Mutations in an antibody Fv directed at a YcfA family protein

Target, a YcfA family protein from Bacteria candidate phyla: MKLPPSAKNITARRLISALKRDGFHLTTGRRGVLLFRHPDGRKVEVHFHHSGQTFPPKTLKAMIEDAAWTIEDLKRLKLIP

Starting Fv: VH: EVQLVQSGAEVKKPGASVKVSCKASGYDLTISTMYWVRQAPGQGLEWIGEIATLARLTNFNEKFKSRATLTVDTSTSTAYLELSSLRSEDTAVYYCARSVAKDYWGQGTLVTVSS VL: DIQMTQSPSSLSASVGDRVTITCKASQNIGSGVAWFQQKPGKAPKGLIRSATVLLSGVPSRFSGSGSGTDFTLTISSLQPEDFATYYCQQVYNPPYTFGQGTKVEIK

Co-folded model of the target and the binder:
């Protein structure tokens, strides 16, 4: 999947909120590392230092792919316009 | 392009240990869960365990929990499965795979345990 | 542990036939099922996730259905390249167990 330029503005806070709204549950976490699981088998790890940070492009793409999110999902979850 | 490349075939004696490597390229290994599956000759697929690579959290099939270790080396983007106290029943092809959301599998590593 | 019971263990069919493979979970697992195809000497290839969602690059003749405990993989019109063994896997709770496999043979 090719991410639109607006995706680079996704912060850790917005990503975590979107995961929770999409049915992922936080199963465990340690300082700056959260593991989210979905009952359908999807898993996403999020590493961040502060809630306002964004992510390198390859890191962001990998998290979106692990969440199995399409562009339409990103719009629905308010991660891109 | 995402690739998982595993180490080569191994021949071991009963009681030994084996360490199978799985090198990732084309993505950041540290942000994805890696899981391991094996297949004995002529048999079905058996899930061994998984590692959440950032959190370093593991889950194992209880059958393997006392003998299996999953680790990652972030500097080389390589995941490892180590299986100790090998038996002839551990003869199998061992696969690494990335999460169920995307279908990435290593090519498999044959481990043969024989006297 | 959640057991996945797959049936049949093998079947023979002709090109063009509709093929149905079933998988039954020992407990309710919602949509937490994946399906795989494996050809001799090759790594498994994912077909379906979340019981019904076709993975990218998988031909549209493959489909998945079911929820809860009963799941089905269907090949709507069998092709010669579909000769393989098929596995279901529950991905709901570890250990993520596989069904025992279904070998599909072309007549």
């Amino acid at each position: 999947m090719k991410l639109p330029p607006s995706a680079k503005n996704i912060t850790a806070r917005r990503l975590i909120s979107a995961l929770k709204r999409d049915g992922f549950h936080l199963t465990t976490g340690r300082r700056g590392v959260l593991l989210f699981r979905h009952p359908d088998g999807r898993k996403v790890e999020v590493h961040f230092h502060h809630s306002g940070q964004t992510f390198p492009p390859k890191t962001l793409k990998a998290m979106i792919e692990d969440a199995a999110w399409t562009i339409e999902d990103l719009k629905r979850l308010k991660l891109i316009p | 392009e995402v690739q998982l490349v595993q180490s080569g075939a191994e021949v071991k004696k009963p009681g030994a240990s084996v360490k199978v490597s799985c090198k990732a390229s084309g993505y950041d290994l540290t942000i994805s869960t890696m899981y391991w599956v094996r297949q004995a000759p002529g048999q079905g697929l058996e899930w061994i365990g998984e590692i959440a690579t950032l959190a370093r959290l593991t889950n194992f099939n209880e059958k393997f929990k006392s003998r299996a270790t999953l680790t990652v080396d972030t500097s080389t983007s390589t995941a490892y499965l180590e299986l100790s106290s090998l038996r002839s029943e551990d003869t199998a092809v061992y696969y690494c795979a990335r999460s169920v959301a995307k279908d990435y599998w290593g090519q498999g590593t044959l481990v043969t345990v024989s006297s | 542990d959640i057991q996945m019971t797959q049936s049949p263990s093998s079947l023979s069919a002709s090109v063009g036939d509709r093929v149905t493979i079933t998988c039954k979970a020992s407990q309710n697992i919602g949509s937490g099922v994946a399906w795989f195809q494996q050809k001799p000497g090759k790594a498994p290839k994912g077909l379906i996730r979340s019981a019904t969602v076709l993975l990218s690059g998988v031909p549209s003749r493959f489909s998945g259905s079911g929820s809860g405990t009963d799941f089905t993989l269907t090949i709507s019109s069998l092709q010669p390249e579909d000769f393989a063994t098929y596995y279901c896997q529950q991905v709901y709770n570890p250990p993520y167990t596989f069904g025992q496999g279904t070998k599909v043979e072309i007549k």

The site combines a strand surface (Thr28, Arg30, Val33, Leu35, Arg37, Lys43, Glu45, His47), the Pro39–Arg42 turn and a helix spanning Lys58–Asp66. Binder residues are labelled HC (heavy chain) or LC (light chain) and numbered sequentially along each chain; unlabelled residues are the target's. All structures and outcomes come from computed models of the interface, not from measurement. Each mutant is built on and compared with the baseline, the best design so far.

1. HC p.Ile31Val shortens a CDR-H1 residue resting on Thr59, and LC p.Val91Leu lengthens one against Gly41. Predicted affinity rises, and both are retained. HC Val31 contacts Thr59 and Met63 and forms a backbone hydrogen bond with Glu45, while HC Asp28 gains a hydrogen bond to Thr59. LC Leu91 only grazes the target. CDR-H1 may sit better with valine, although neither mutation is isolated.

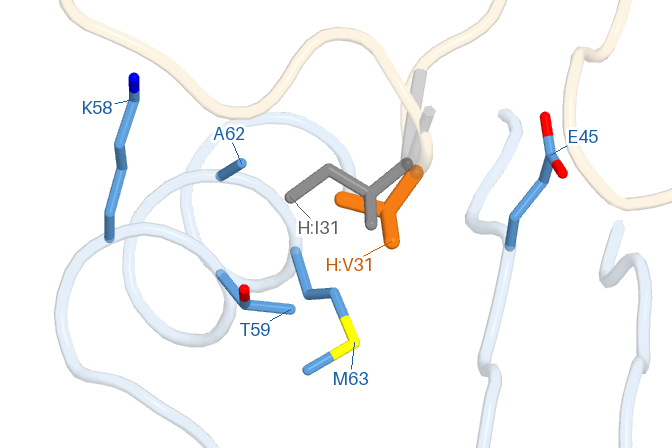
HC p.Ile31Val near Glu45, Thr59 and Met63, with the old side chain gray, the new one orange and target residues blue. Throughout, dashed lines are the polar contacts of just the one model drawn; only those that persist from model to model count as bonds in the text.

2. HC p.Val31Gly removes the side chain against Thr59 and Met63, while LC p.Arg49Pro replaces a framework salt bridge partner of Asp40. Predicted affinity falls sharply, and no reliable complex is obtained. Lost packing, lost charge pairing or backbone distortion by proline could each contribute.

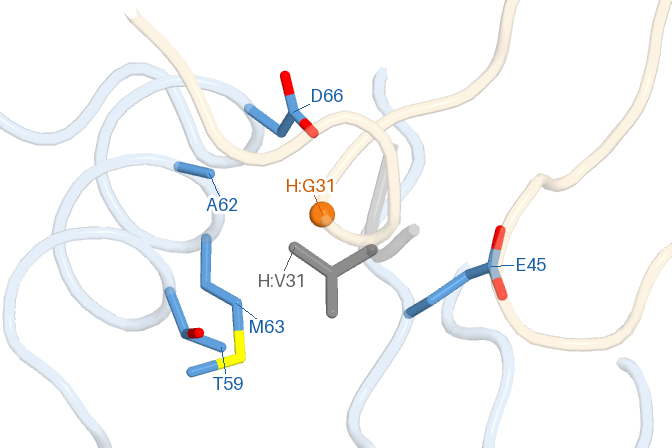
HC p.Val31Gly laid onto the baseline pose near Thr59 and Met63.

3. HC p.Ser32Arg and LC p.Tyr96Asp replace hydrogen bond partners of Asp66 and Lys43, respectively. A large fall in predicted affinity follows. HC Arg32 forms salt bridges with Glu65 and Asp66, and LC Asp96 with Arg37 and Lys43. However, the pose shifts and HC Asp28 leaves Thr59, suggesting that the new pairs come at the expense of overall fit.

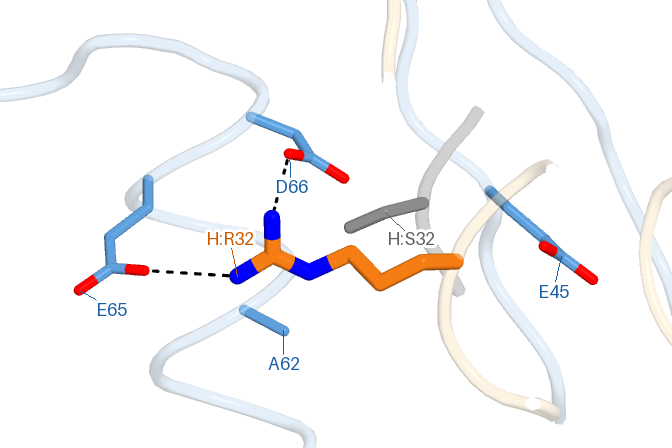
HC p.Ser32Arg beside Ala62, Glu65 and Asp66.

4. HC p.Leu57Phe enlarges a CDR-H2 residue on Thr28, and HC p.Lys102Arg alters a CDR-H3 residue on Glu65. Predicted affinity falls. HC Phe57 also reaches Arg30 and Val33, and HC Arg102 pairs with Glu65, but the HC Asp28–Thr59 and HC Val31–Met63 contacts disappear. The bulkier residues may unseat CDR-H1.

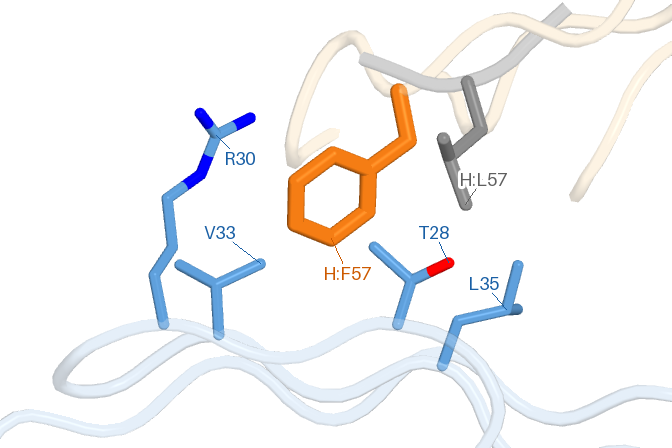
HC p.Leu57Phe near Thr28, Arg30 and Val33.

5. HC p.Leu54Lys changes a residue that lies against Val33 and His47 and makes backbone hydrogen bonds with Arg30 and Glu45. HC p.Lys102His accompanies it beside Glu65. The mutant has lower predicted affinity. HC Lys54 loses Val33 and Glu45, and HC His102 makes no stable contact. A long cation is plausibly ill suited to the neighbourhood of Arg30.

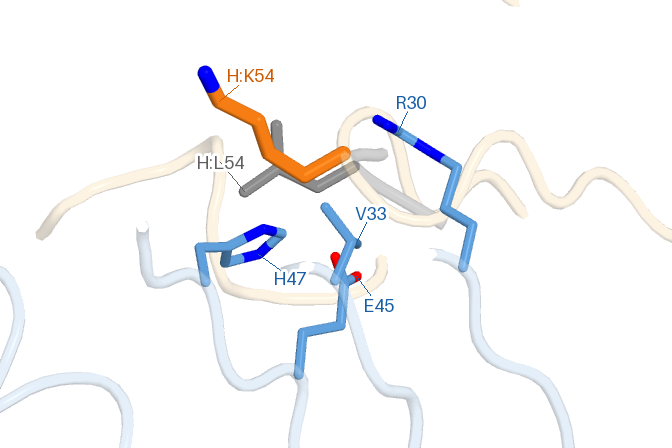
HC p.Leu54Lys among Arg30, Val33, Glu45 and His47.

6. HC p.Arg56Tyr removes a positive charge near Arg30, and LC p.Tyr92Glu replaces a residue with a backbone hydrogen bond to Arg37. Predicted affinity is essentially unchanged, so the baseline stands. HC Tyr56 lies against Arg30, whereas LC Glu92 only skims Arg37 and Pro39. Relieved repulsion may offset the lost bond, or both effects may be small.

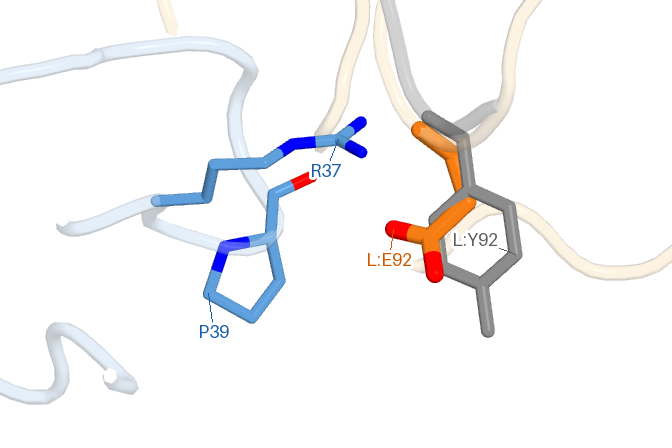
LC p.Tyr92Glu beside Arg37 and Pro39.

7. HC p.Ala101Asp introduces an acid where alanine fits against Arg42, Asp66 and Ala68. LC p.Arg49Tyr replaces the arginine paired with Asp40. Predicted affinity falls steeply, with no dependable pose. Likely causes are a carboxylate crowded against Asp66 and loss of the Asp40 salt bridge.

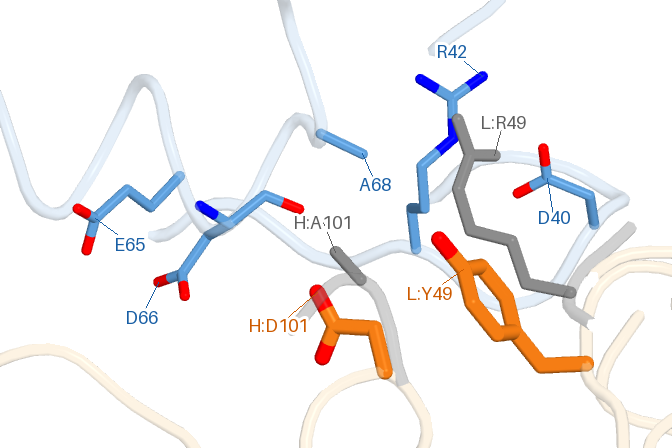
HC p.Ala101Asp and LC p.Arg49Tyr with Asp40, Arg42, Asp66 and Ala68.

8. HC p.Ser32Arg again replaces the serine bonded to Asp66, now with LC p.Tyr92Phe at the backbone contact with Arg37. The result is a fall in predicted affinity. LC Phe92 rests on Pro39, and HC Arg32 bridges Glu65 and Asp66, but HC Asp28 and HC Val31 both lose Thr59. Together with mutant 3, this suggests that arginine is too large here.

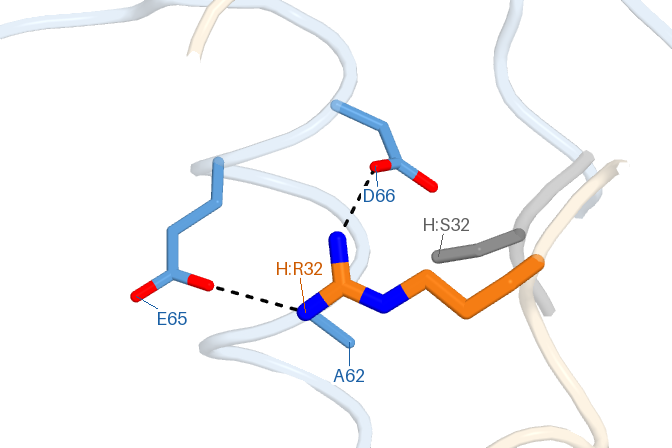
HC p.Ser32Arg with Ala62, Glu65 and Asp66.

9. HC p.Tyr27Gln replaces a ring that brushes Lys58 and Ala62, while HC p.Val31Ala trims the side chain on Thr59 and Met63. Predicted affinity declines. HC Gln27 has no persistent contact, HC Ala31 makes only marginal ones, and HC Asp28 loses Thr59. Alanine is probably too small to brace the loop against the helix.

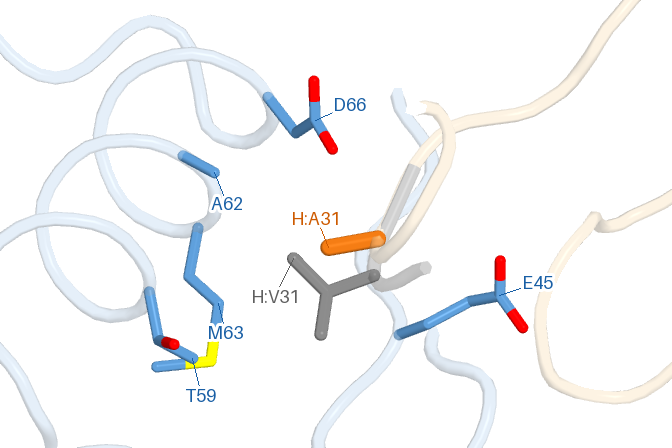
HC p.Val31Ala near Glu45, Thr59 and Met63.

10. HC p.Val31Ile restores the starting residue at the Thr59 and Met63 contact, and HC p.Ser32Glu replaces the hydroxyl bonded to Asp66. Predicted affinity falls markedly, and the binder cannot be placed with confidence. Because isoleucine is accommodated in the starting complex, repulsion between the glutamate and Asp66 is the likelier cause.

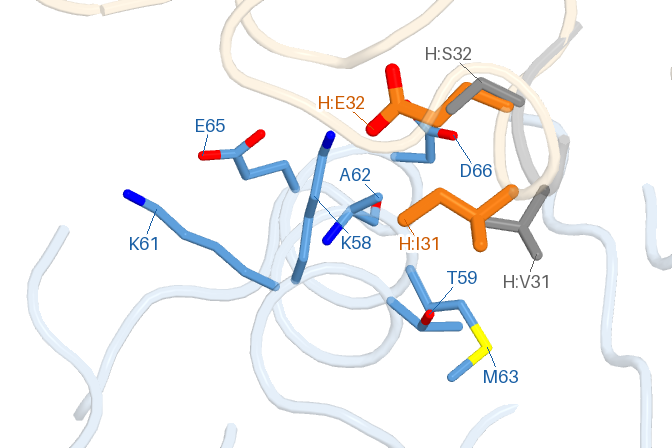
HC p.Val31Ile and HC p.Ser32Glu laid onto the baseline pose beside Thr59, Met63 and Asp66.

11. HC p.Ser99Phe replaces a serine that grazes Asp66, and HC p.Lys102Thr shortens the residue on Glu65. Predicted affinity rises, making this mutant the baseline. HC Phe99 has no stable target contact, and HC Thr102 only brushes Glu65. The contacts do not explain the gain; an effect on CDR-H3 conformation is possible.

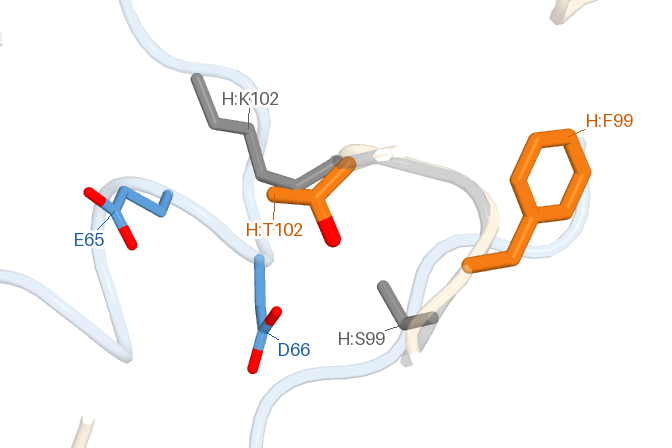
HC p.Lys102Thr and HC p.Ser99Phe near Glu65 and Asp66.

12. HC p.Val31Ile enlarges the residue on Thr59 and Met63, while HC p.Thr53Ala alters one whose backbone bonds to Glu45. This pair lowers predicted affinity. HC Ile31 trades Met63 for Ala62, HC Ala53 keeps only slight contact with Glu45, and HC Asp28 loses Lys58 and Thr59. Looser anchoring of either loop could be responsible.

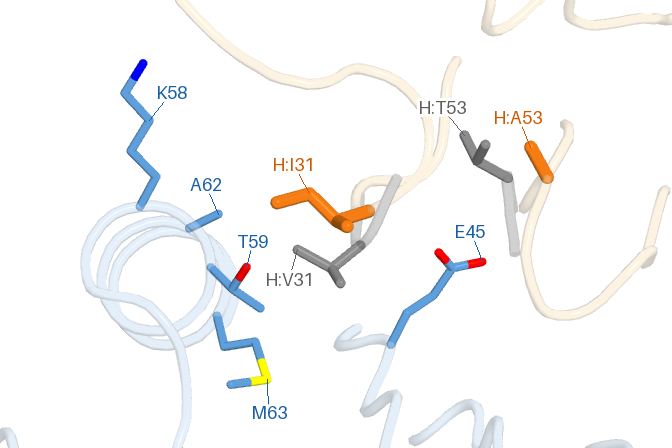
HC p.Val31Ile and HC p.Thr53Ala with Glu45, Thr59, Ala62 and Met63.

13. HC p.Leu54Arg places a cation where leucine contacts Val33, His47 and Glu45. LC p.Leu91Thr changes a residue in light contact with Arg37 and Pro39–Gly41. The fall in predicted affinity is large, and no credible pose emerges. As in mutant 5, bulk and positive charge near Arg30 are suspect, although the LC mutation may contribute.

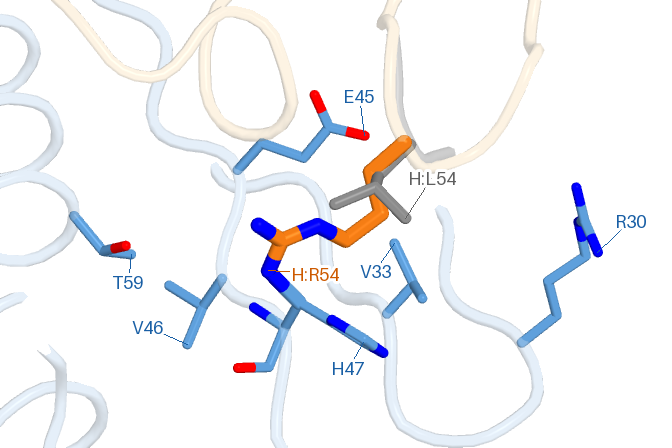
HC p.Leu54Arg near Arg30, Val33, Glu45 and His47.

14. HC p.Leu54Ala truncates the leucine on Val33 and His47, and LC p.Asn93Thr replaces a residue at the fringe of Arg37. Predicted affinity rises, and both mutations enter the baseline. HC Ala54 contacts Val33 and Glu45, with backbone hydrogen bonds to Arg30 and Glu45. HC Ser32 gains a backbone bond to Glu45, while LC Thr93 remains peripheral. A small side chain probably lets the loop approach the strands more closely.

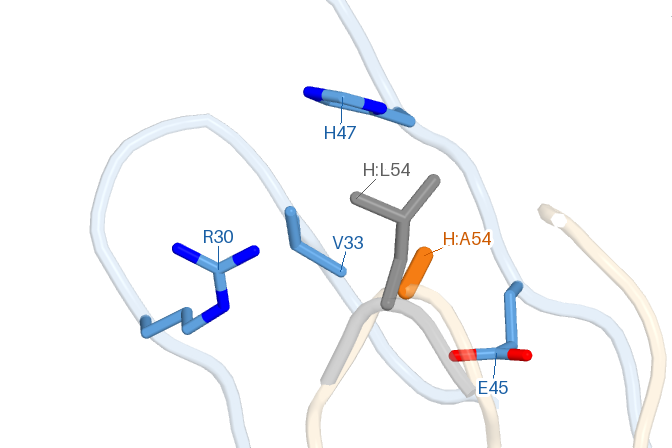
HC p.Leu54Ala beside Arg30, Val33 and Glu45.

15. HC p.Tyr27Val replaces a ring that skims Lys58, and HC p.Ser32Glu replaces the serine bonded to Glu45 and Asp66. Predicted affinity falls far below the baseline. HC Val27 makes no lasting contact, while HC Glu32 loses both bonds and sits near Asp66. This supports the repulsion inferred for mutant 10.

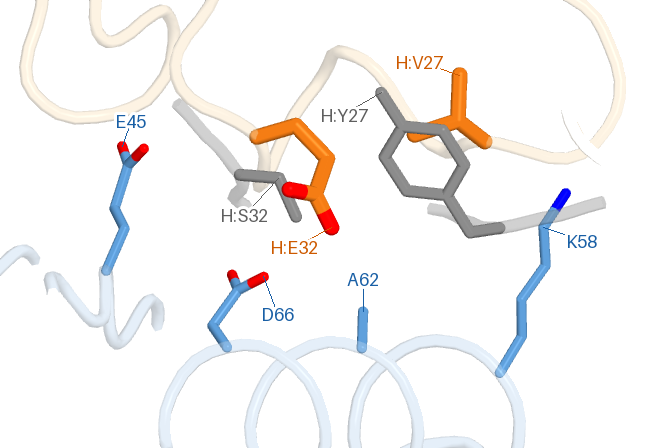
HC p.Ser32Glu and HC p.Tyr27Val with Glu45, Lys58 and Asp66.

16. HC p.Gly26Ile adds a side chain at a marginal contact with Lys58, while HC p.Val100Ala shortens the residue against Gly41 and Arg42. Predicted affinity falls substantially. HC Ile26 remains marginal, HC Ala100 only grazes Glu65 and Asp66, and HC Ser32 loses both hydrogen bonds. Valine may be needed to seat CDR-H3 on the turn, though replacing glycine could also strain CDR-H1.

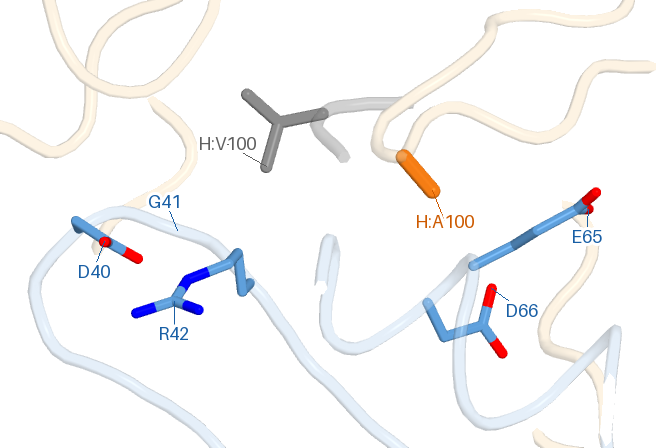
HC p.Val100Ala near Gly41, Arg42, Glu65 and Asp66.

Mutant 14 is the best design overall, with a confidently modelled interface and much higher predicted affinity than the starting Fv. It carries HC p.Ile31Val, p.Leu54Ala, p.Ser99Phe and p.Lys102Thr, with LC p.Val91Leu and p.Asn93Thr.

Final Fv: VH: EVQLVQSGAEVKKPGASVKVSCKASGYDLTVSTMYWVRQAPGQGLEWIGEIATAARLTNFNEKFKSRATLTVDTSTSTAYLELSSLRSEDTAVYYCARFVATDYWGQGTLVTVSS VL: DIQMTQSPSSLSASVGDRVTITCKASQNIGSGVAWFQQKPGKAPKGLIRSATVLLSGVPSRFSGSGSGTDFTLTISSLQPEDFATYYCQQLYTPPYTFGQGTKVEIK

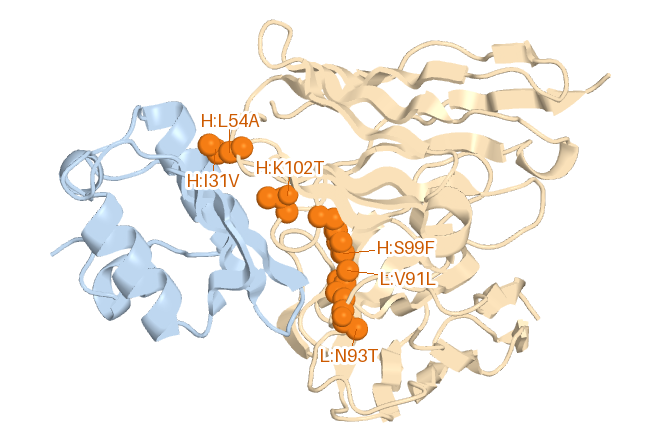
The final complex, with the target pale blue, the binder pale orange and side chains that differ from the start as orange spheres.

The predictions favor compact residues at the centre of this site, although every mutation was assessed in a pair. Along the helix, they favor HC Asp28 and HC Val31 on Thr59, and the small hydroxyl of HC Ser32 on Asp66. On the strands, they favor alanine at HC 54, with the backbone of HC 53–55 bonded to Glu45. Nonpolar HC Val100 and HC Ala101 cover the Gly41–Arg42 region. The best model also retains complementary charges: HC Glu50 with Arg37 and Lys43, HC Arg98 with Glu65 and Asp66, and LC Arg49 with Asp40.

The predictions disfavor acids at HC 32 and HC 101, long cations at HC 32 and HC 54, residues smaller than valine at HC 31 or HC 100, and loss of LC Arg49. Added salt bridges bring no predicted benefit where CDR-H1 loses its hold on Thr59.